Client: My target is Immunity protein 35 from Eubacteriales: MISFEEALEIARQRKEKIDNCTEYENAFVFGFSGDEGYVGGYGHTPVVIRKEDGRVLTMPEFICDGIGKEIRSFDI

My starting nanobody is: QVQLVESGGGLVQPGGSLRLSCAASRSISGIYLVGWYRQAPGKERESVASHLIDGSAFYADSVKGRFTISRDNAKNTVYLQMNSLKPEDTAVYYCTTMSRGRPRYSWGQGTQVTVSS

Computed backbone of the complex, before any changes:
Amino acid sequence: MISFEEALEIARQRKEKIDNCTEYENAFVFGFSGDEGYVGGYGHTPVVIRKEDGRVLTMPEFICDGIGKEIRSFDI
Amino acid sequence: QVQLVESGGGLVQPGGSLRLSCAASRSISGIYLVGWYRQAPGKERESVASHLIDGSAFYADSVKGRFTISRDNAKNTVYLQMNSLKPEDTAVYYCTTMSRGRPRYSWGQGTQVTVSS
Repeated sequence: MISFEEALEIARQRKEKIDNCTEYENAFVFGFSGDEGYVGGYGHTPVVIRKEDGRVLTMPEFICDGIGKEIRSFDI
Repeated sequence: QVQLVESGGGLVQPGGSLRLSCAASRSISGIYLVGWYRQAPGKERESVASHLIDGSAFYADSVKGRFTISRDNAKNTVYLQMNSLKPEDTAVYYCTTMSRGRPRYSWGQGTQVTVSS
């Protein structure tokens, strides 16, 4: 399993702006509050990091693997 | 956050149909993900159907071809059309949304669907 700090490092390689995290049982999901209401896709989607191995999942992959229970949600 | 209220559940015979509705407390037109999950007794909650803002939809293998998710942005409502229902579909069904900016799920209270003769 990877740590929050390791996951954040991976997420920052994929997404320029991140200001929040929601932790689920099996994943960290990183977002940027400025993306709210944006209708395009590229660069404005959440980054999902699987805890087991640190892989970046697409949202459909995350949905298909199950979300697990929300553990916490916080600002960065 | 968004408050979600499900309706349309009930008791139905195998092979029957139900349409679930989910009323949202605010506009869903900009919401990144809307979806339906279900939880049968003694089982973990599982994804049934999801509809992304880009118009794509995803389904659990067990419901493909039988269930259809849709959203009506004008009515702030998410639907799940369930056809060819089986006893294995018996569960509490939950409506959910996830925003793009802060990707947390919001959950409804659930509606019971029971498929039994």

Consultant: Every structure and binding change here is computed by a model, not measured.

Client: Numbering each chain sequentially, what about valine in place of the binder's Leu33 and serine in place of Gly101?

Consultant: The pair is predicted to be helpful and becomes the incumbent, our best design so far. In CDR1, valine only grazes the target's Met59 and Ile63, where leucine packed. In CDR3, serine keeps glycine's backbone hydrogen bonds, touches the target's Ser33 and hydrogen-bonds to Glu36. This step cannot apportion the credit.

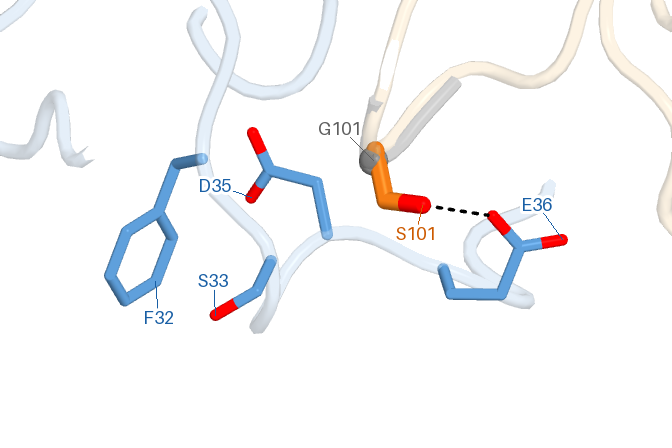
Serine in place of Gly101 near the target's Ser33 and Glu36, with old side chains gray, new ones orange and target residues blue. Only one of the repeated predictions is pictured each time, with dashes for its possible hydrogen bonds; only those that persist from model to model count as bonds in the text.

Client: Isoleucine in place of Pro103, with alanine in place of Tyr105?

Consultant: That is predicted to be very harmful. Isoleucine retains proline's contacts with the target's Tyr24, Val29 and Pro46, but alanine gives up tyrosine's packing against Tyr24 and Ile67. Losing either the aromatic ring or proline's rigidity could hurt CDR3.

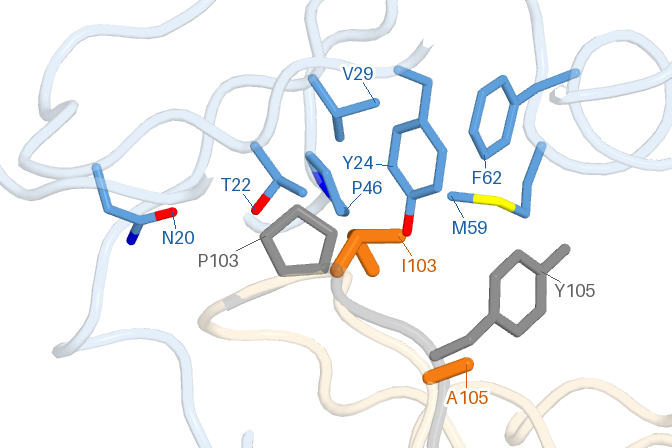
Isoleucine in place of Pro103 and alanine in place of Tyr105, near the target's Tyr24, Val29 and Pro46.

Client: Tyrosine in place of Phe58, and lysine in place of Arg102?

Consultant: These are predicted to be harmless, without gain, so the incumbent stays. In CDR2, tyrosine keeps the target's Pro60 but loses Ile63 and Cys64. Lysine lacks arginine's hydrogen bond to the target's Ser73 and salt bridge to Asp75. The contacts don't explain this tolerance.

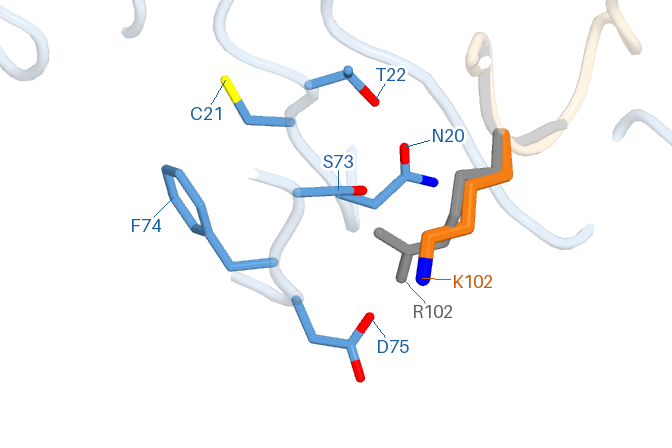
Lysine in place of Arg102, near the target's Asn20, Ser73 and Asp75.

Client: Threonine in place of Arg104?

Consultant: The prediction is neutral. Arginine lies against the target's Thr22 and Ser73 and forms a salt bridge with Glu70. Threonine offers only a hydrogen bond to Glu70, so positive charge seems dispensable here.

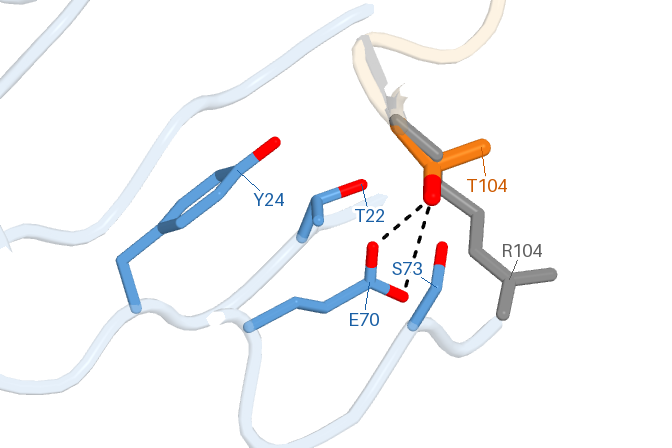
Threonine in place of Arg104, near the target's Thr22, Glu70 and Ser73.

Client: Phenylalanine in place of Ile53, plus threonine in place of Arg100?

Consultant: Together they are predicted to be harmful. Isoleucine in CDR2 hardly reaches the target, while phenylalanine meets its Val39 and Gly40. Threonine trades arginine's packing on the target's Asp35, Tyr38, His44 and Thr45 for Pro46, and hydrogen-bonds to the backbone of Asp35 and Tyr38. Either mutation could be responsible.

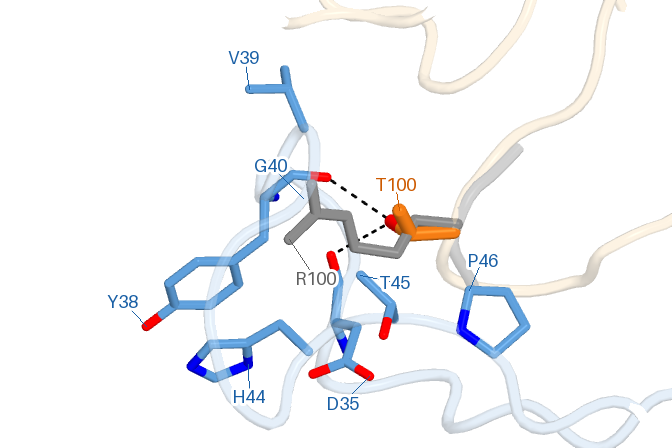
Threonine in place of Arg100, near the target's Asp35, Tyr38, His44 and Pro46.

Client: What about restoring glycine in place of Ser101?

Consultant: It is predicted to make no real difference, and serine stays. Its side-chain contacts with the target's Ser33 and Glu36 vanish, while backbone bonds to Asn20, Phe32 and Glu36 persist. This suggests the backbone does the work, and that the first gain owes more to the binder's Val33.

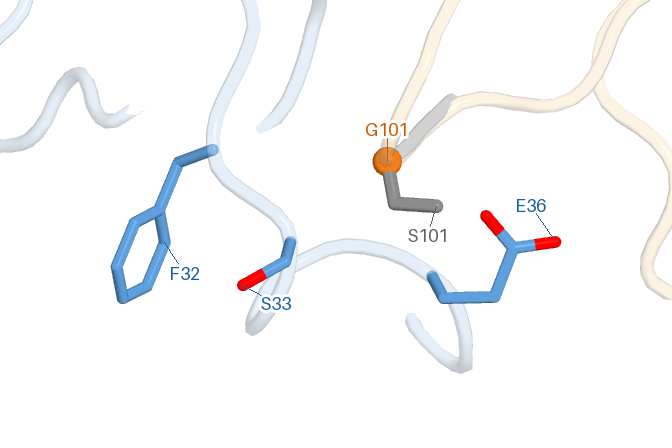
Glycine in place of Ser101, near the target's Phe32, Ser33 and Glu36.

Client: Serine in place of Arg104, and arginine in place of Tyr105?

Consultant: This step is predicted to be harmful. Serine hydrogen-bonds to the target's Glu70, as the tolerated threonine did. Arg105 bonds to Glu70 through its backbone but loses the packing on Tyr24 and Ile67. That makes the missing ring the likelier cause, though unproven.

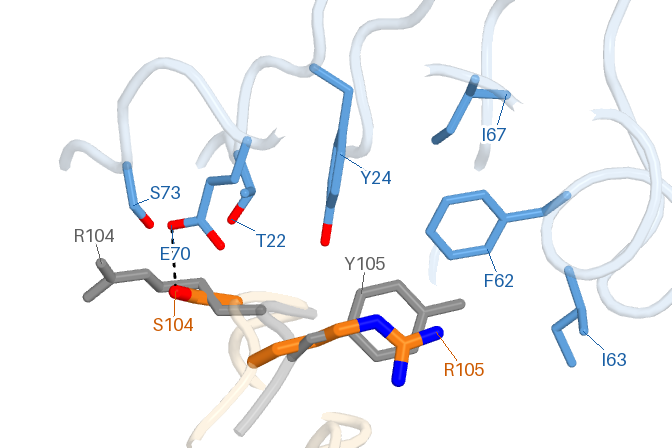
Serine in place of Arg104 and arginine in place of Tyr105, near the target's Tyr24, Ile67 and Glu70.

Client: Tyrosine in place of Phe58, now with isoleucine in place of Pro103?

Consultant: Severe harm is predicted. Tyrosine again keeps only the target's Pro60. Isoleucine adds contacts with Met59 and Phe62, but the binder's Tyr105 loses the target's Ile67. Since Tyr58 was tolerated in another pairing, suspicion falls on removing proline, whose ring restricts the loop's backbone.

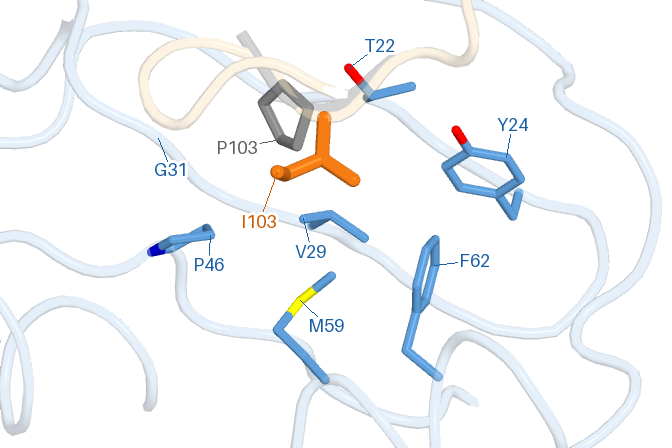
Isoleucine in place of Pro103, near the target's Val29, Pro46, Met59 and Phe62.

Client: Alanine in place of Arg100?

Consultant: This mutation is predicted to be helpful and joins the incumbent. Arginine's extensive packing and its hydrogen bonds to the backbone of the target's Tyr38 and His44 give way to a methyl group against Pro46. Perhaps confining a long, charged side chain and stripping its water costs more than those contacts repay.

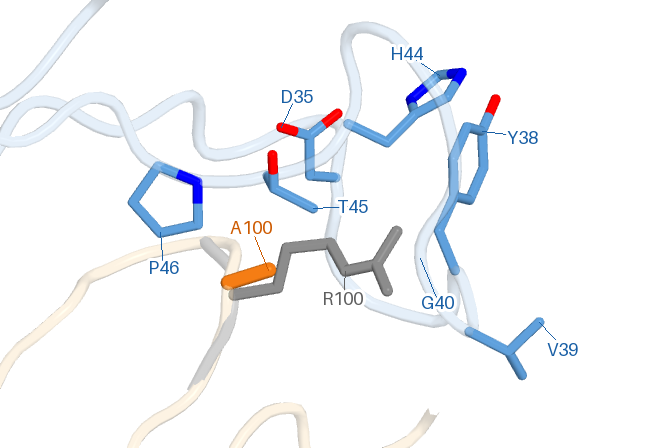
Alanine in place of Arg100, near the target's Tyr38, His44 and Pro46.

Client: Lysine in place of Arg104?

Consultant: Lysine is predicted to be harmless but no better, so arginine stays. The salt bridge to the target's Glu70 survives, while contact with Thr22 and Ser73 goes, apparently at little cost.

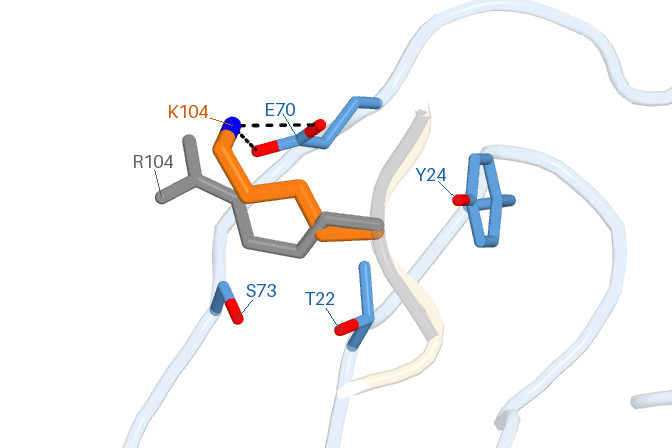
Lysine in place of Arg104, near the target's Thr22, Glu70 and Ser73.

Client: Arginine in place of Tyr32, with threonine in place of Ser50?

Consultant: That combination is predicted to be highly harmful. In CDR1, tyrosine rests on the target's Thr45, Pro46 and Met59. Arginine keeps only Thr45 and bonds to the backbone of His44. Threonine in CDR2 gains the target's Ile63, which the binder's Phe58 loses. The lost aromatic packing is a plausible cause.

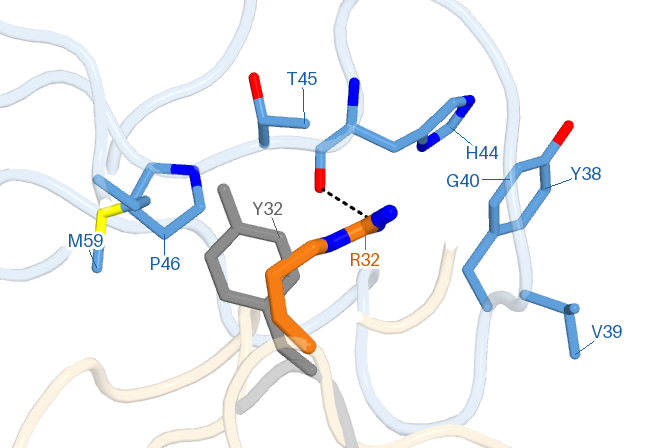
Arginine in place of Tyr32, near the target's His44, Thr45, Pro46 and Met59.

Client: Isoleucine in place of Tyr32?

Consultant: It is predicted to be very harmful too. Isoleucine reaches the target's Pro46 but neither Thr45 nor Met59. Hydrophobicity alone seems insufficient, and the ring's breadth probably matters.

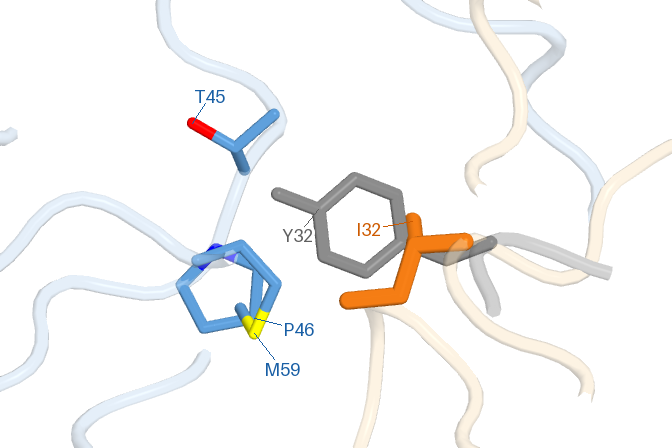
Isoleucine in place of Tyr32, near the target's Thr45, Pro46 and Met59.

Client: Phenylalanine in place of Ser99, and threonine in place of Ala100?

Consultant: These CDR3 mutations are predicted to do great harm. Phenylalanine, like serine, only brushes the target, adding bulk without useful packing. Threonine exchanges alanine's contact with the target's Pro46 for a bond to the backbone of Asp35. Their effects cannot be separated.

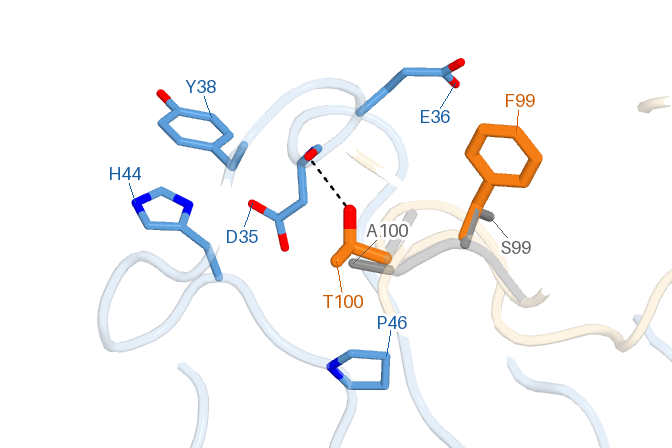
Phenylalanine in place of Ser99 and threonine in place of Ala100, near the target's Asp35, Glu36 and Pro46.

Client: Valine in place of Met98?

Consultant: The predicted effect is neutral, and methionine stays. It touches the target's Met59 from CDR3, whereas valine finds no lasting partner, so that contact seems to contribute little.

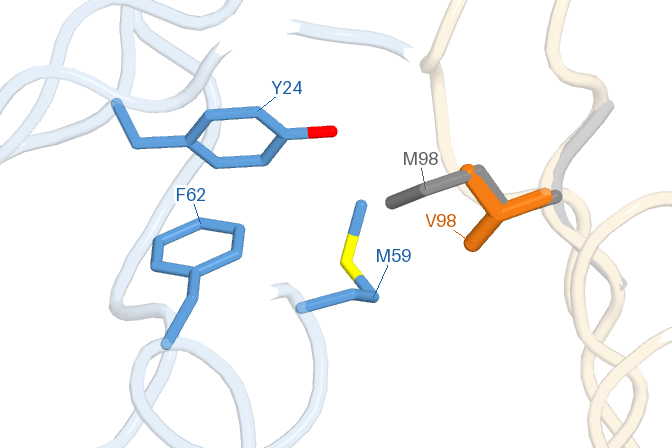
Valine in place of Met98, near the target's Met59 and Phe62.

Client: Histidine in place of Ala100?

Consultant: Histidine is predicted to be harmful. It keeps the target's Pro46, adds packing on Asp35 and hydrogen-bonds to the backbone of Asp35 and Tyr38. As with arginine, extra contacts accompany a poorer result, suggesting this spot suits something small and nonpolar.

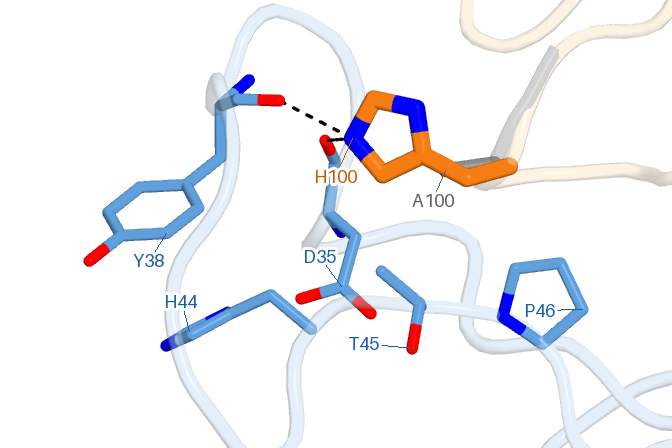
Histidine in place of Ala100, near the target's Asp35, Tyr38 and Pro46.

Client: Arginine in place of Tyr32 by itself?

Consultant: Alone, it is predicted to be very harmful. A bond to the backbone of the target's His44 replaces all of tyrosine's packing, and the binder's Phe58 loses the target's Ile63 and Cys64. This mutation could therefore account for the earlier loss without Thr50.

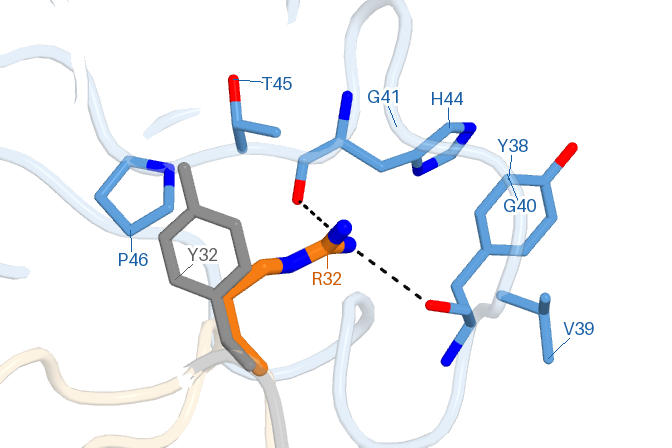
Arginine in place of Tyr32, near the target's His44, Thr45 and Pro46.

Client: Valine in place of Ile53, and phenylalanine in place of Arg104?

Consultant: The pair is predicted to be severely harmful. Valine touches the target's Val39, as isoleucine does in the incumbent. Phenylalanine makes no stable contact, abandoning the target's Glu70, and the binder's Arg102 loses its bond to the target's Ser73. A nonpolar ring beside a carboxylate is the likelier problem, though it is not tested alone.

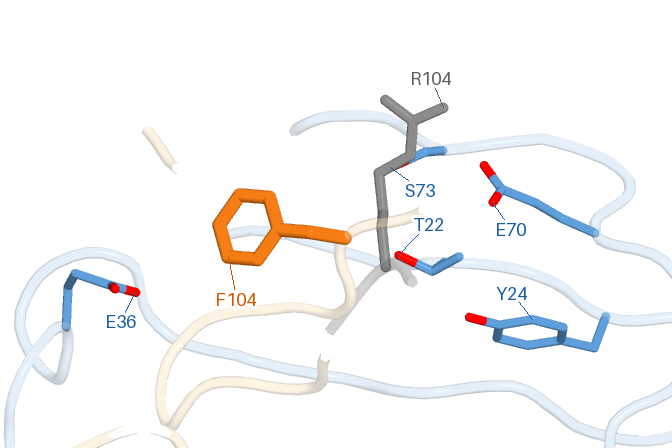
Phenylalanine in place of Arg104, near the target's Thr22, Glu70 and Ser73.

Client: Phenylalanine in place of Tyr105?

Consultant: That is predicted to be helpful, and it enters the incumbent. The ring keeps the target's Tyr24 and Ile67 and adds Ile63. Dropping the hydroxyl probably lets it settle better on this hydrophobic patch.

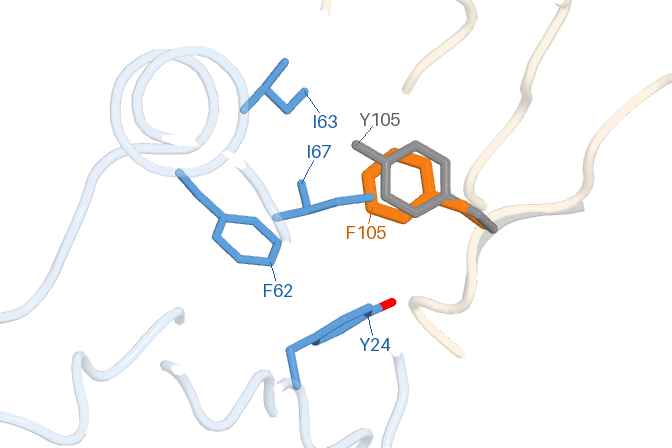
Phenylalanine in place of Tyr105, near the target's Tyr24, Ile63 and Ile67.

Client: Aspartate in place of Pro103?

Consultant: This is predicted to be very harmful. Aspartate keeps proline's contacts and adds hydrogen bonds with the target's Thr22 and Gly31, but the binder's Phe105 loses the target's Ile63. It puts charge against nonpolar Val29 and Pro46 and, like isoleucine, lacks proline's rigidity, which may be their shared weakness.

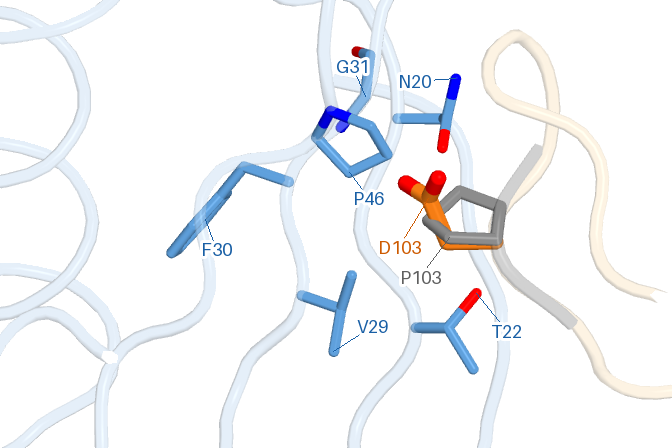
Aspartate in place of Pro103, near the target's Thr22, Val29, Gly31 and Pro46.

Client: Where does that leave us?

Consultant: The best design carries Val33, Ala100, Ser101 and Phe105, and is predicted to bind far better than the start, with a confidently modelled interface. Its sequence is: QVQLVESGGGLVQPGGSLRLSCAASRSISGIYVVGWYRQAPGKERESVASHLIDGSAFYADSVKGRFTISRDNAKNTVYLQMNSLKPEDTAVYYCTTMSASRPRFSWGQGTQVTVSS

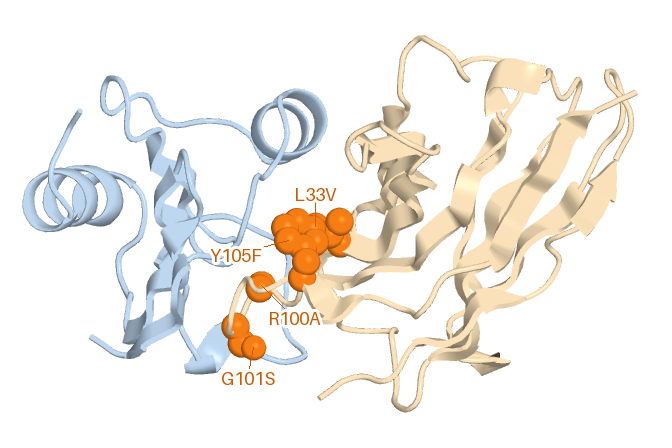
The final complex, with the target pale blue, the binder pale orange and side chains that differ from the start as orange spheres.

Client: What does this target want from a binder?

Consultant: The predictions favor Tyr32 across the target's Thr45, Pro46 and Met59, and Phe105 against its Tyr24, Ile63 and Ile67. They favor Pro103 over the target's Val29 and Pro46, a small alanine at binder position 100, and probably valine at 33. Binder position 104 accepts arginine, lysine or threonine, each able to engage the target's Glu70, while 58, 98, 101 and 102 tolerate the modest changes tried.

They argue against removing the rings at binder positions 32 and 105, replacing Pro103, putting larger polar residues at 100 and, less certainly, phenylalanine at 104. Here, well-fitted nonpolar packing appears to be worth more than extra hydrogen bonds.